The target was a DUF3887 domain-containing protein, or possibly one domain of it, with this sequence: MKHIALAIALTAPGLAFAQSCPPSTSADLPVFEAAKAAFLKTDYKAFANLVDDYIPTIDDQFEALFGPLDALGPRGFDRCRTVLQRRETPGFAQELILFFPKGSTVPLALHLVGVEADGEVRMLEFTYNTAISEVLEGLH

The starting design was a 75-residue minibinder: GPEPIEGPFINMSRVMELLENKGLSEDLRRRLQAVADTYERLKNETSPEARREKLELRRELHALMREIAAALAAQ

Structure prediction before any mutation:
């Protein structure tokens, strides 16, 4: 039942319209939508699992990657906005998302990179920073 | 503004798995492996210098991934 509820959220008639962080300018990629939904809920273990099966199970690595987020958004996020969806050549996809912490005027930028293999996009890379200019410098 | 918080995380094992075995030229394979080797050295480093190096490595990786994607599309 819980898995069916998640699948329903992904398989609803508006799956391409069910944006985790609107707006969308390209066809939604399920892995990126799942990543954004997990990040918005501060479920960083679910988020990490989308990038690497091992990060959620290695405490030191998990703390190094996600520990800083607890200080930046201790009350979580109010909302998020996808500000870039880039589909370049077959097999390369990027998104840039702003997350707005409760009680803060400084958004957190999240950059996601994925590659298509065998008909599906898999997440390969993420970075986050409150200095949005540094995330933008990484866009190519 | 707030200070930068975290350098990029890159799953280089997944990158290598998905890209290296797609019939890449020897030049592309060597360059991809060099990125992977450099990232392995840097991935657990937390110094400001290592963060800058990781960001520069990411730029190199993305340019390389575009070259790889173009090469695969031409096959």

The site centered on a target strand running from R122 to N129. The binder laid its own short strand alongside, making backbone hydrogen bonds to target L124 and F126, while binder F9 reached hydrophobic target residues including V51, I55 and L65. The binder's first helix sat near target A117 and R122, and its third crossed target F92, E125 and the C-terminal tail.

All structures and binding effects here were computed, not measured, and may be mistaken. Each variant was compared with its parent, the best design up to that point.

## Variant 1: R51L + A69N

R51L + A69N was predicted to diminish binding. Both changes lay in the binder's third helix. R51 had formed a salt bridge with target E134, which leucine could not replace. N69 gained a hydrogen bond to the backbone of target P90, a residue alanine had only grazed. Perhaps that did not repay the lost charge pair. The starting design remained the parent.

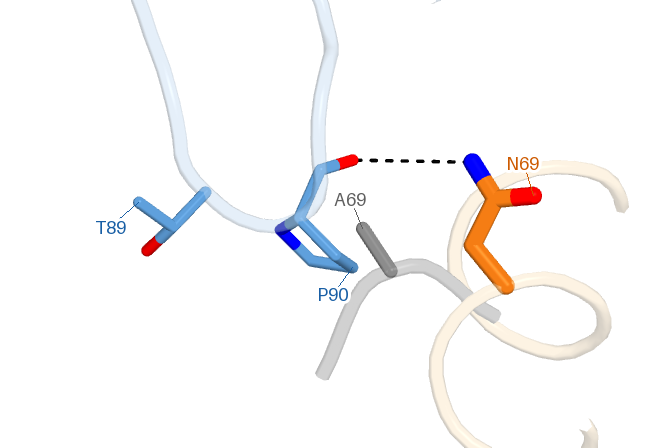
A69N near target T89 and P90, with the old side chain in gray, the new one in orange and target residues in blue. Dashes in these pictures mark polar contacts in a single prediction; a bond that most other predictions lack is treated as absent in the text.

## Variant 2: M12Q + R14F + M16K

The calculation strongly favored M12Q + R14F + M16K. In the binder's first helix, R14 had hydrogen-bonded to the target backbone and rested on target L124. F14 gave up those bonds but packed against target V115, A117, R122 and L124, a largely nonpolar patch suited to an aromatic ring.

Binder Q12 only brushed target D52, and position 16 made no lasting contact either way. F14 was thus the likeliest source of the gain, though it was not tested alone. All three changes were carried forward.

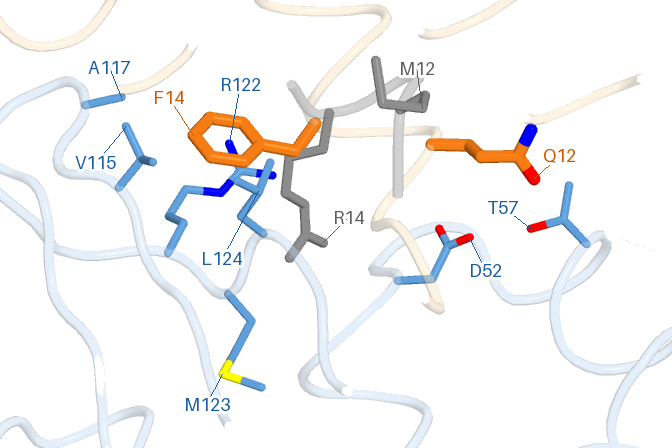
R14F and M12Q with target D52, V115, A117, R122 and L124.

## Variant 3: L61I + H62N

L61I + H62N gave a predicted loss. In the third helix, binder L61 had packed against target L124 and E125, while H62 lay on target F92 and V113 and hydrogen-bonded to E125. The differently branched isoleucine and smaller asparagine made only glancing contacts, and that hydrogen bond disappeared. A looser fit against the target's sheet was the probable cost, and the parent stayed.

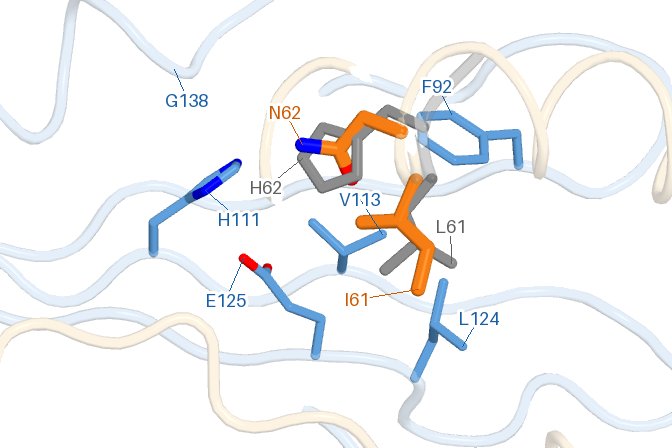
H62N and L61I beside target F92, V113, L124 and E125.

## Variant 4: E6D + N11D

E6D + N11D was expected to be a much weaker binder and was dropped. Binder E6 had paired with target Y128. At the strand's other end, N11 had hydrogen-bonded to the backbone of target V51, M123 and L124. The variant could not be placed reliably, so its contacts were unknown. Aspartate lacks asparagine's side-chain hydrogen-bond donor and would put a negative charge beside target D52, two plausible liabilities.

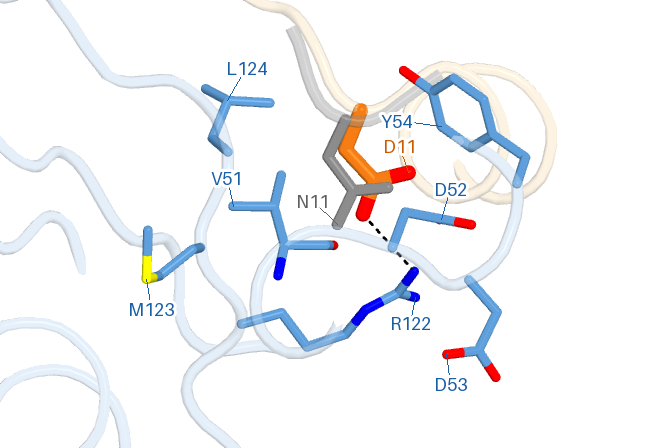
N11D among target V51, D52, M123 and L124.

## Variant 5: E6D + F9Y + L72D

A large predicted loss followed E6D + F9Y + L72D. Binder F9 had packed against target L65, F126 and Y128. Tyrosine kept the strand pairing and added hydrogen bonds to target D52 and I58, but its hydroxyl may have been costly to bury. Binder D6 lost the pairing with target Y128, and D72 lost leucine's faint contact with target E116 and A117. The new hydrogen bonds did not rescue the combination, which was discarded.

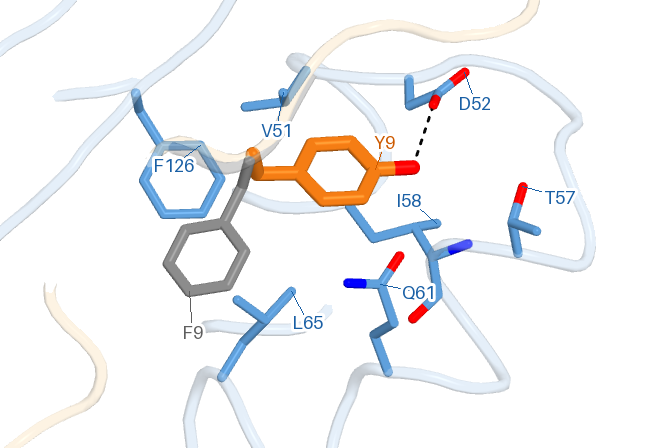
F9Y with target V51, D52, I58, Q61, L65 and F126.

## Variant 6: F9L + A69W + A70I

F9L + A69W + A70I was heavily disfavored by the calculation. Binder L9 still reached target L65 and F126, but may have filled the space less well than a ring. On the third helix, W69 gained packing against target P90 and V115, while I70 and the unchanged A73 lost their close fit with P90. The added bulk may have nudged that helix away. The parent was unchanged.

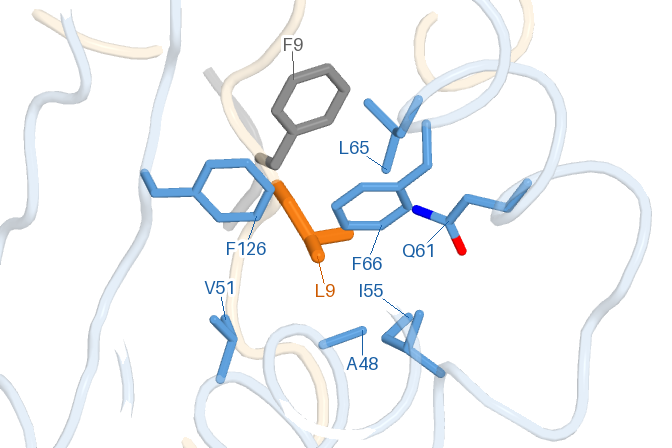
F9L near target V51, L65 and F126.

## Variant 7: P8F + L55Q

P8F + L55Q was predicted to boost binding. Binder P8 had hardly met the target strand, whereas F8 packed against target E125. Removing proline also restored a backbone NH and may have eased the strand's geometry. Nearby, binder I5 gained backbone hydrogen bonds with target T130.

In the third helix, L55 had made no lasting contact, but glutamine's amide hydrogen-bonded to target E134, including its backbone. Either change could have helped, and this variant became the parent.

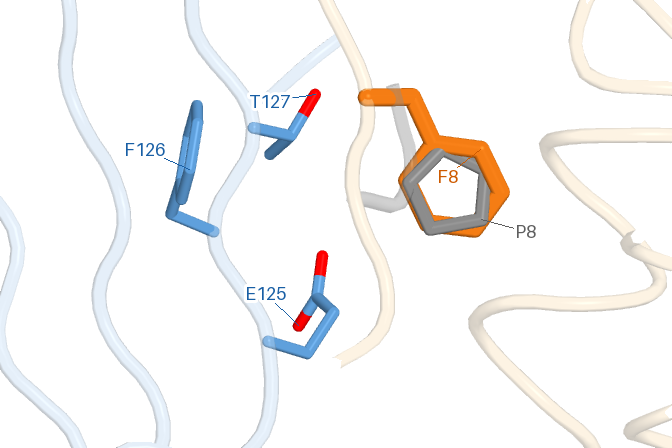
P8F alongside target E125, F126 and T127.

## Variant 8: I5V + F14Q + Q55Y

The calculation disfavored I5V + F14Q + Q55Y. The shorter binder V5 kept its backbone bonds with target T130 but no longer reached target L72. Q14 lost phenylalanine's packing against target V115 and A117, and Y55 exchanged the bonds to target E134 for one to the E137 backbone. Reduced hydrophobic coverage was a reasonable explanation, and none of the changes was kept.

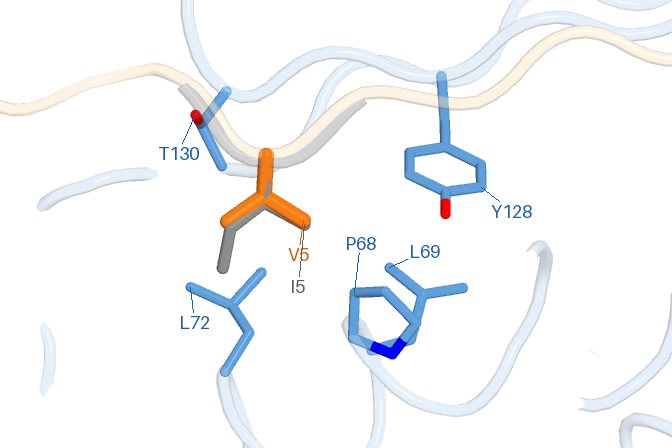
I5V with target P68, L72 and T130.

## Variant 9: F9W + H62D + M65W

F9W + H62D + M65W was predicted to diminish binding sharply, and yielded no trustworthy complex. In the parent, binder F9 sat among target V51, I55, L65 and F126, and binder M65 covered target F92, V115 and L124. Tryptophan may have been too large for either space. H62D also replaced a hydrogen-bond partner of target E125 with a like charge. The parent stood.

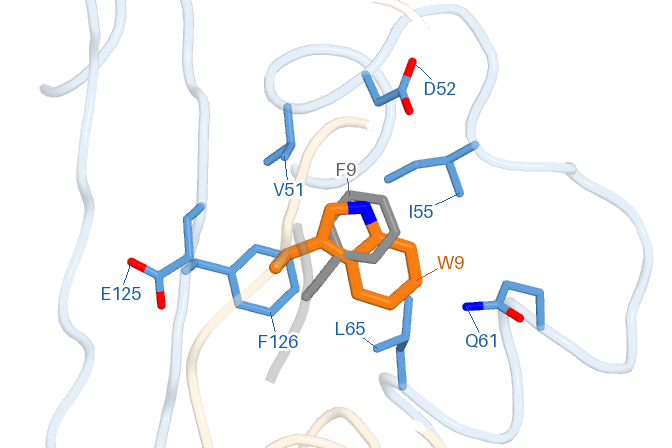
F9W laid onto the parent's pose, near target V51, I55, L65 and F126.

## Variant 10: I10R + L72E

I10R + L72E came out as a predicted loss and was set aside. Binder I10 had only skimmed the target strand, and arginine packed against target E125 without forming a salt bridge. Binder E72 lost leucine's light touch on target E116 and A117. An acid near E116 may have been unwelcome, but the contacts did not clearly explain the result.

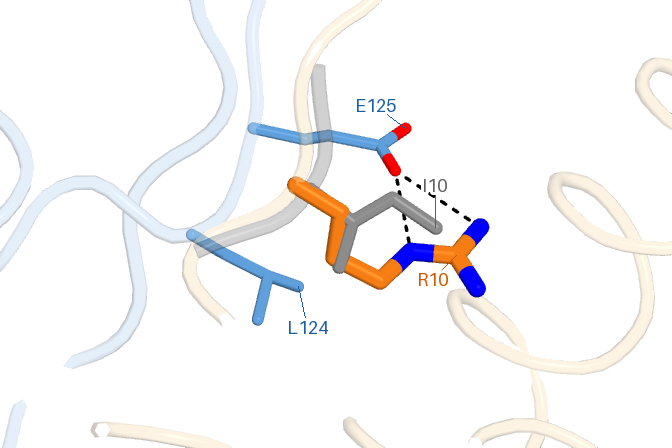
I10R beside target L124 and E125.

## Variant 11: P4S + F14Q + R58Y

P4S + F14Q + R58Y was expected to bind more weakly. Binder R58 had formed a salt bridge with target E125. Tyrosine packed more widely and hydrogen-bonded to target H111, but could not supply the charge. Binder Q14 again left target V115 and A117 uncovered, and S4 loosened proline's contact with target A131. These losses apparently outweighed the extra packing, so the parent remained.

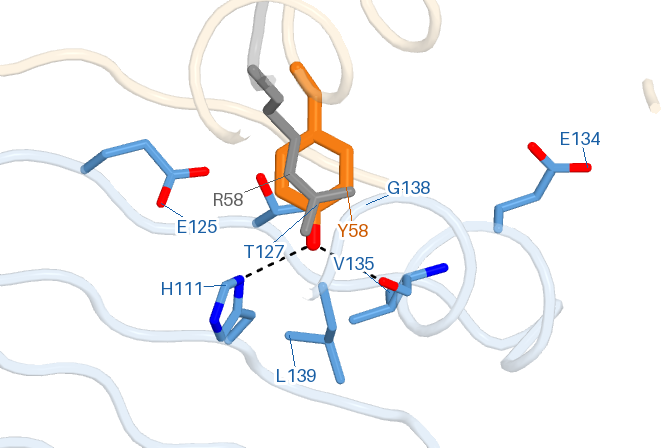
R58Y among target H111, E125, T127, V135 and G138.

## Variant 12: G7I + R58S + R59T

G7I + R58S + R59T was disfavored in the calculation. Binder I7 kept glycine's pairing with target Y128 and added packing against it and target L65, although neighboring I5 lost touch with target P68. Binder T59 gained a hydrogen bond to target H140. S58 still hydrogen-bonded to target E125, but lost arginine's salt bridge and its reach to target T127 and V135, a possible cause of the decline. Nothing was carried forward.

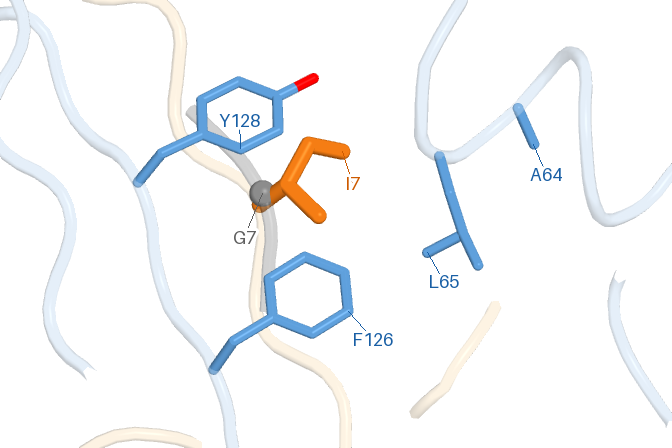
G7I near target L65, F126 and Y128.

## Variant 13: I10A + R58K

For I10A + R58K, the predicted loss was large, with no dependable binding pose. Lysine preserved the positive charge, but may have been unable to engage both target E125 and the V135 backbone as arginine had. Binder I10 had made little target contact, so alanine might instead have weakened the binder's own strand or core. These explanations could not be separated, and the parent was retained.

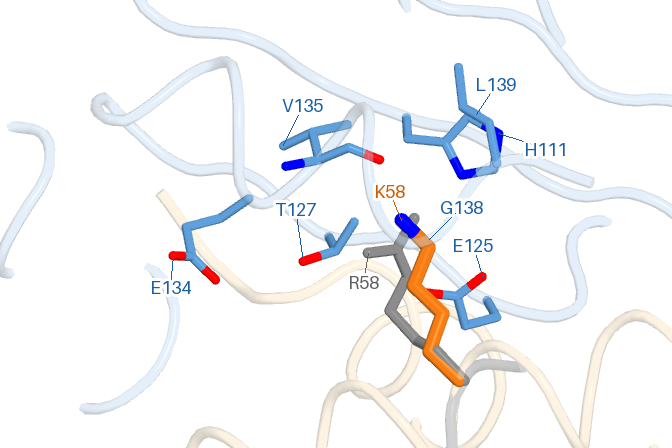
R58K laid onto the parent's pose, with target E125, T127 and V135.

## Variant 14: I10R + M65P + R66T

I10R + M65P + R66T was strongly disfavored by the calculation and was dropped. Again, no reliable complex emerged. Proline probably disrupted the third helix where binder M65 had covered target F92, V115 and L124. Threonine could not reproduce binder R66's salt bridge with target E88. I10R had been compatible with a pose in variant 10, which pointed toward the helix changes.

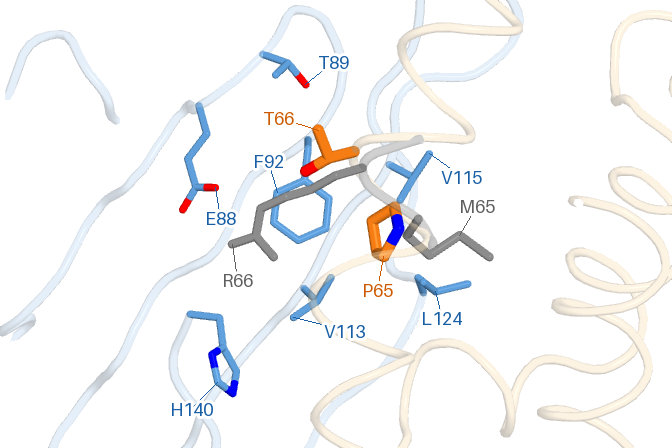
M65P and R66T laid onto the parent's pose, near target E88, F92, V115, L124 and H140.

## Variant 15: I5H + R66N

I5H + R66N was predicted to diminish binding. Binder H5 preserved isoleucine's contacts with target P68, L72 and T130, though with a more polar side chain. N66 hydrogen-bonded to target T89, but gave up arginine's salt bridge with target E88, packing on F92 and bond to the H140 backbone. That exchange looked the costlier of the two, and the parent stayed.

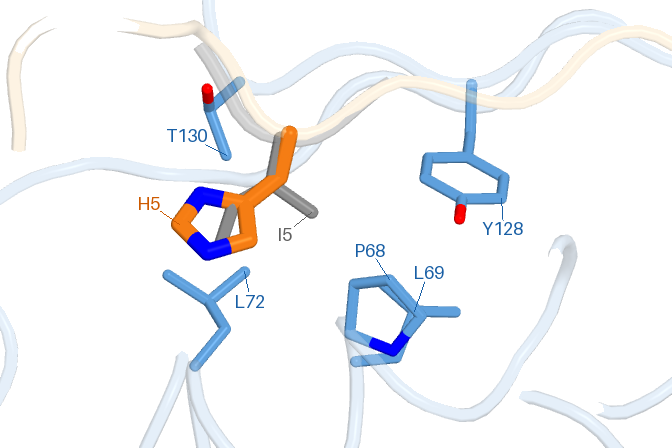
I5H with target P68, L72 and T130.

## Variant 16: F8E + K16M

F8E + K16M left predicted binding about the same and did not replace the parent. Binder E8 packed against target T127 instead of E125, and position 16 remained out of contact. Unless the changes offset each other, neither side chain was essential. This suggested that variant 7 owed more to removing proline or adding Q55 than to the aromatic ring.

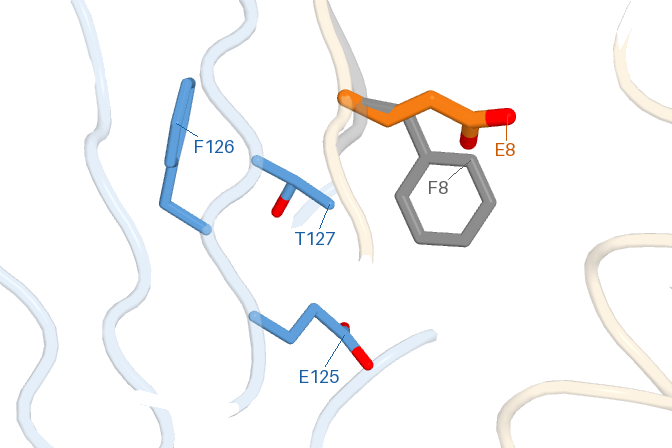
F8E alongside target E125, F126 and T127.

## What the predictions favored

The best design was variant 7, which carried P8F + M12Q + R14F + M16K + L55Q. It had a confidently modelled interface and was expected to bind far more strongly than the start.

Its sequence was: GPEPIEGFFINQSFVKELLENKGLSEDLRRRLQAVADTYERLKNETSPEARREKQELRRELHALMREIAAALAAQ

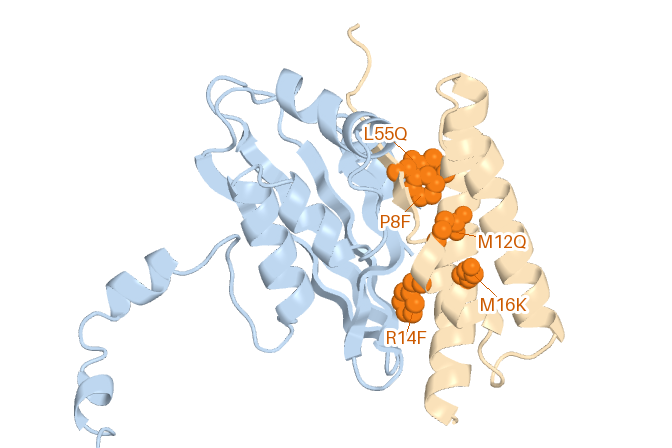
The final complex, with the target in pale blue, the binder in pale orange and side chains that differ from the start as orange spheres.

Every variant combined changes, so preferences at single positions were inferences. The predictions favored a binder strand paired along target L124 to T130, with binder N11 hydrogen-bonding to the target backbone at one end and hydrophobic I5 against target P68 and L72 at the other. They favored phenylalanine at binder position 9, among target V51, I55, L65 and F126, and at position 14, over target V115, A117 and L124.

On the binder's third helix, the favored pattern was L61 and M65 for nonpolar packing, R58 and H62 for target E125, R66 for target E88, and possibly Q55 for target E134. Binder positions 8 and 16 appeared more tolerant.

The calculations argued against replacing those phenylalanines or arginines, even with similar residues. They also disfavored variants with acids at binder positions 11, 62 or 72, tryptophan at 65 or 69, or proline within the third helix.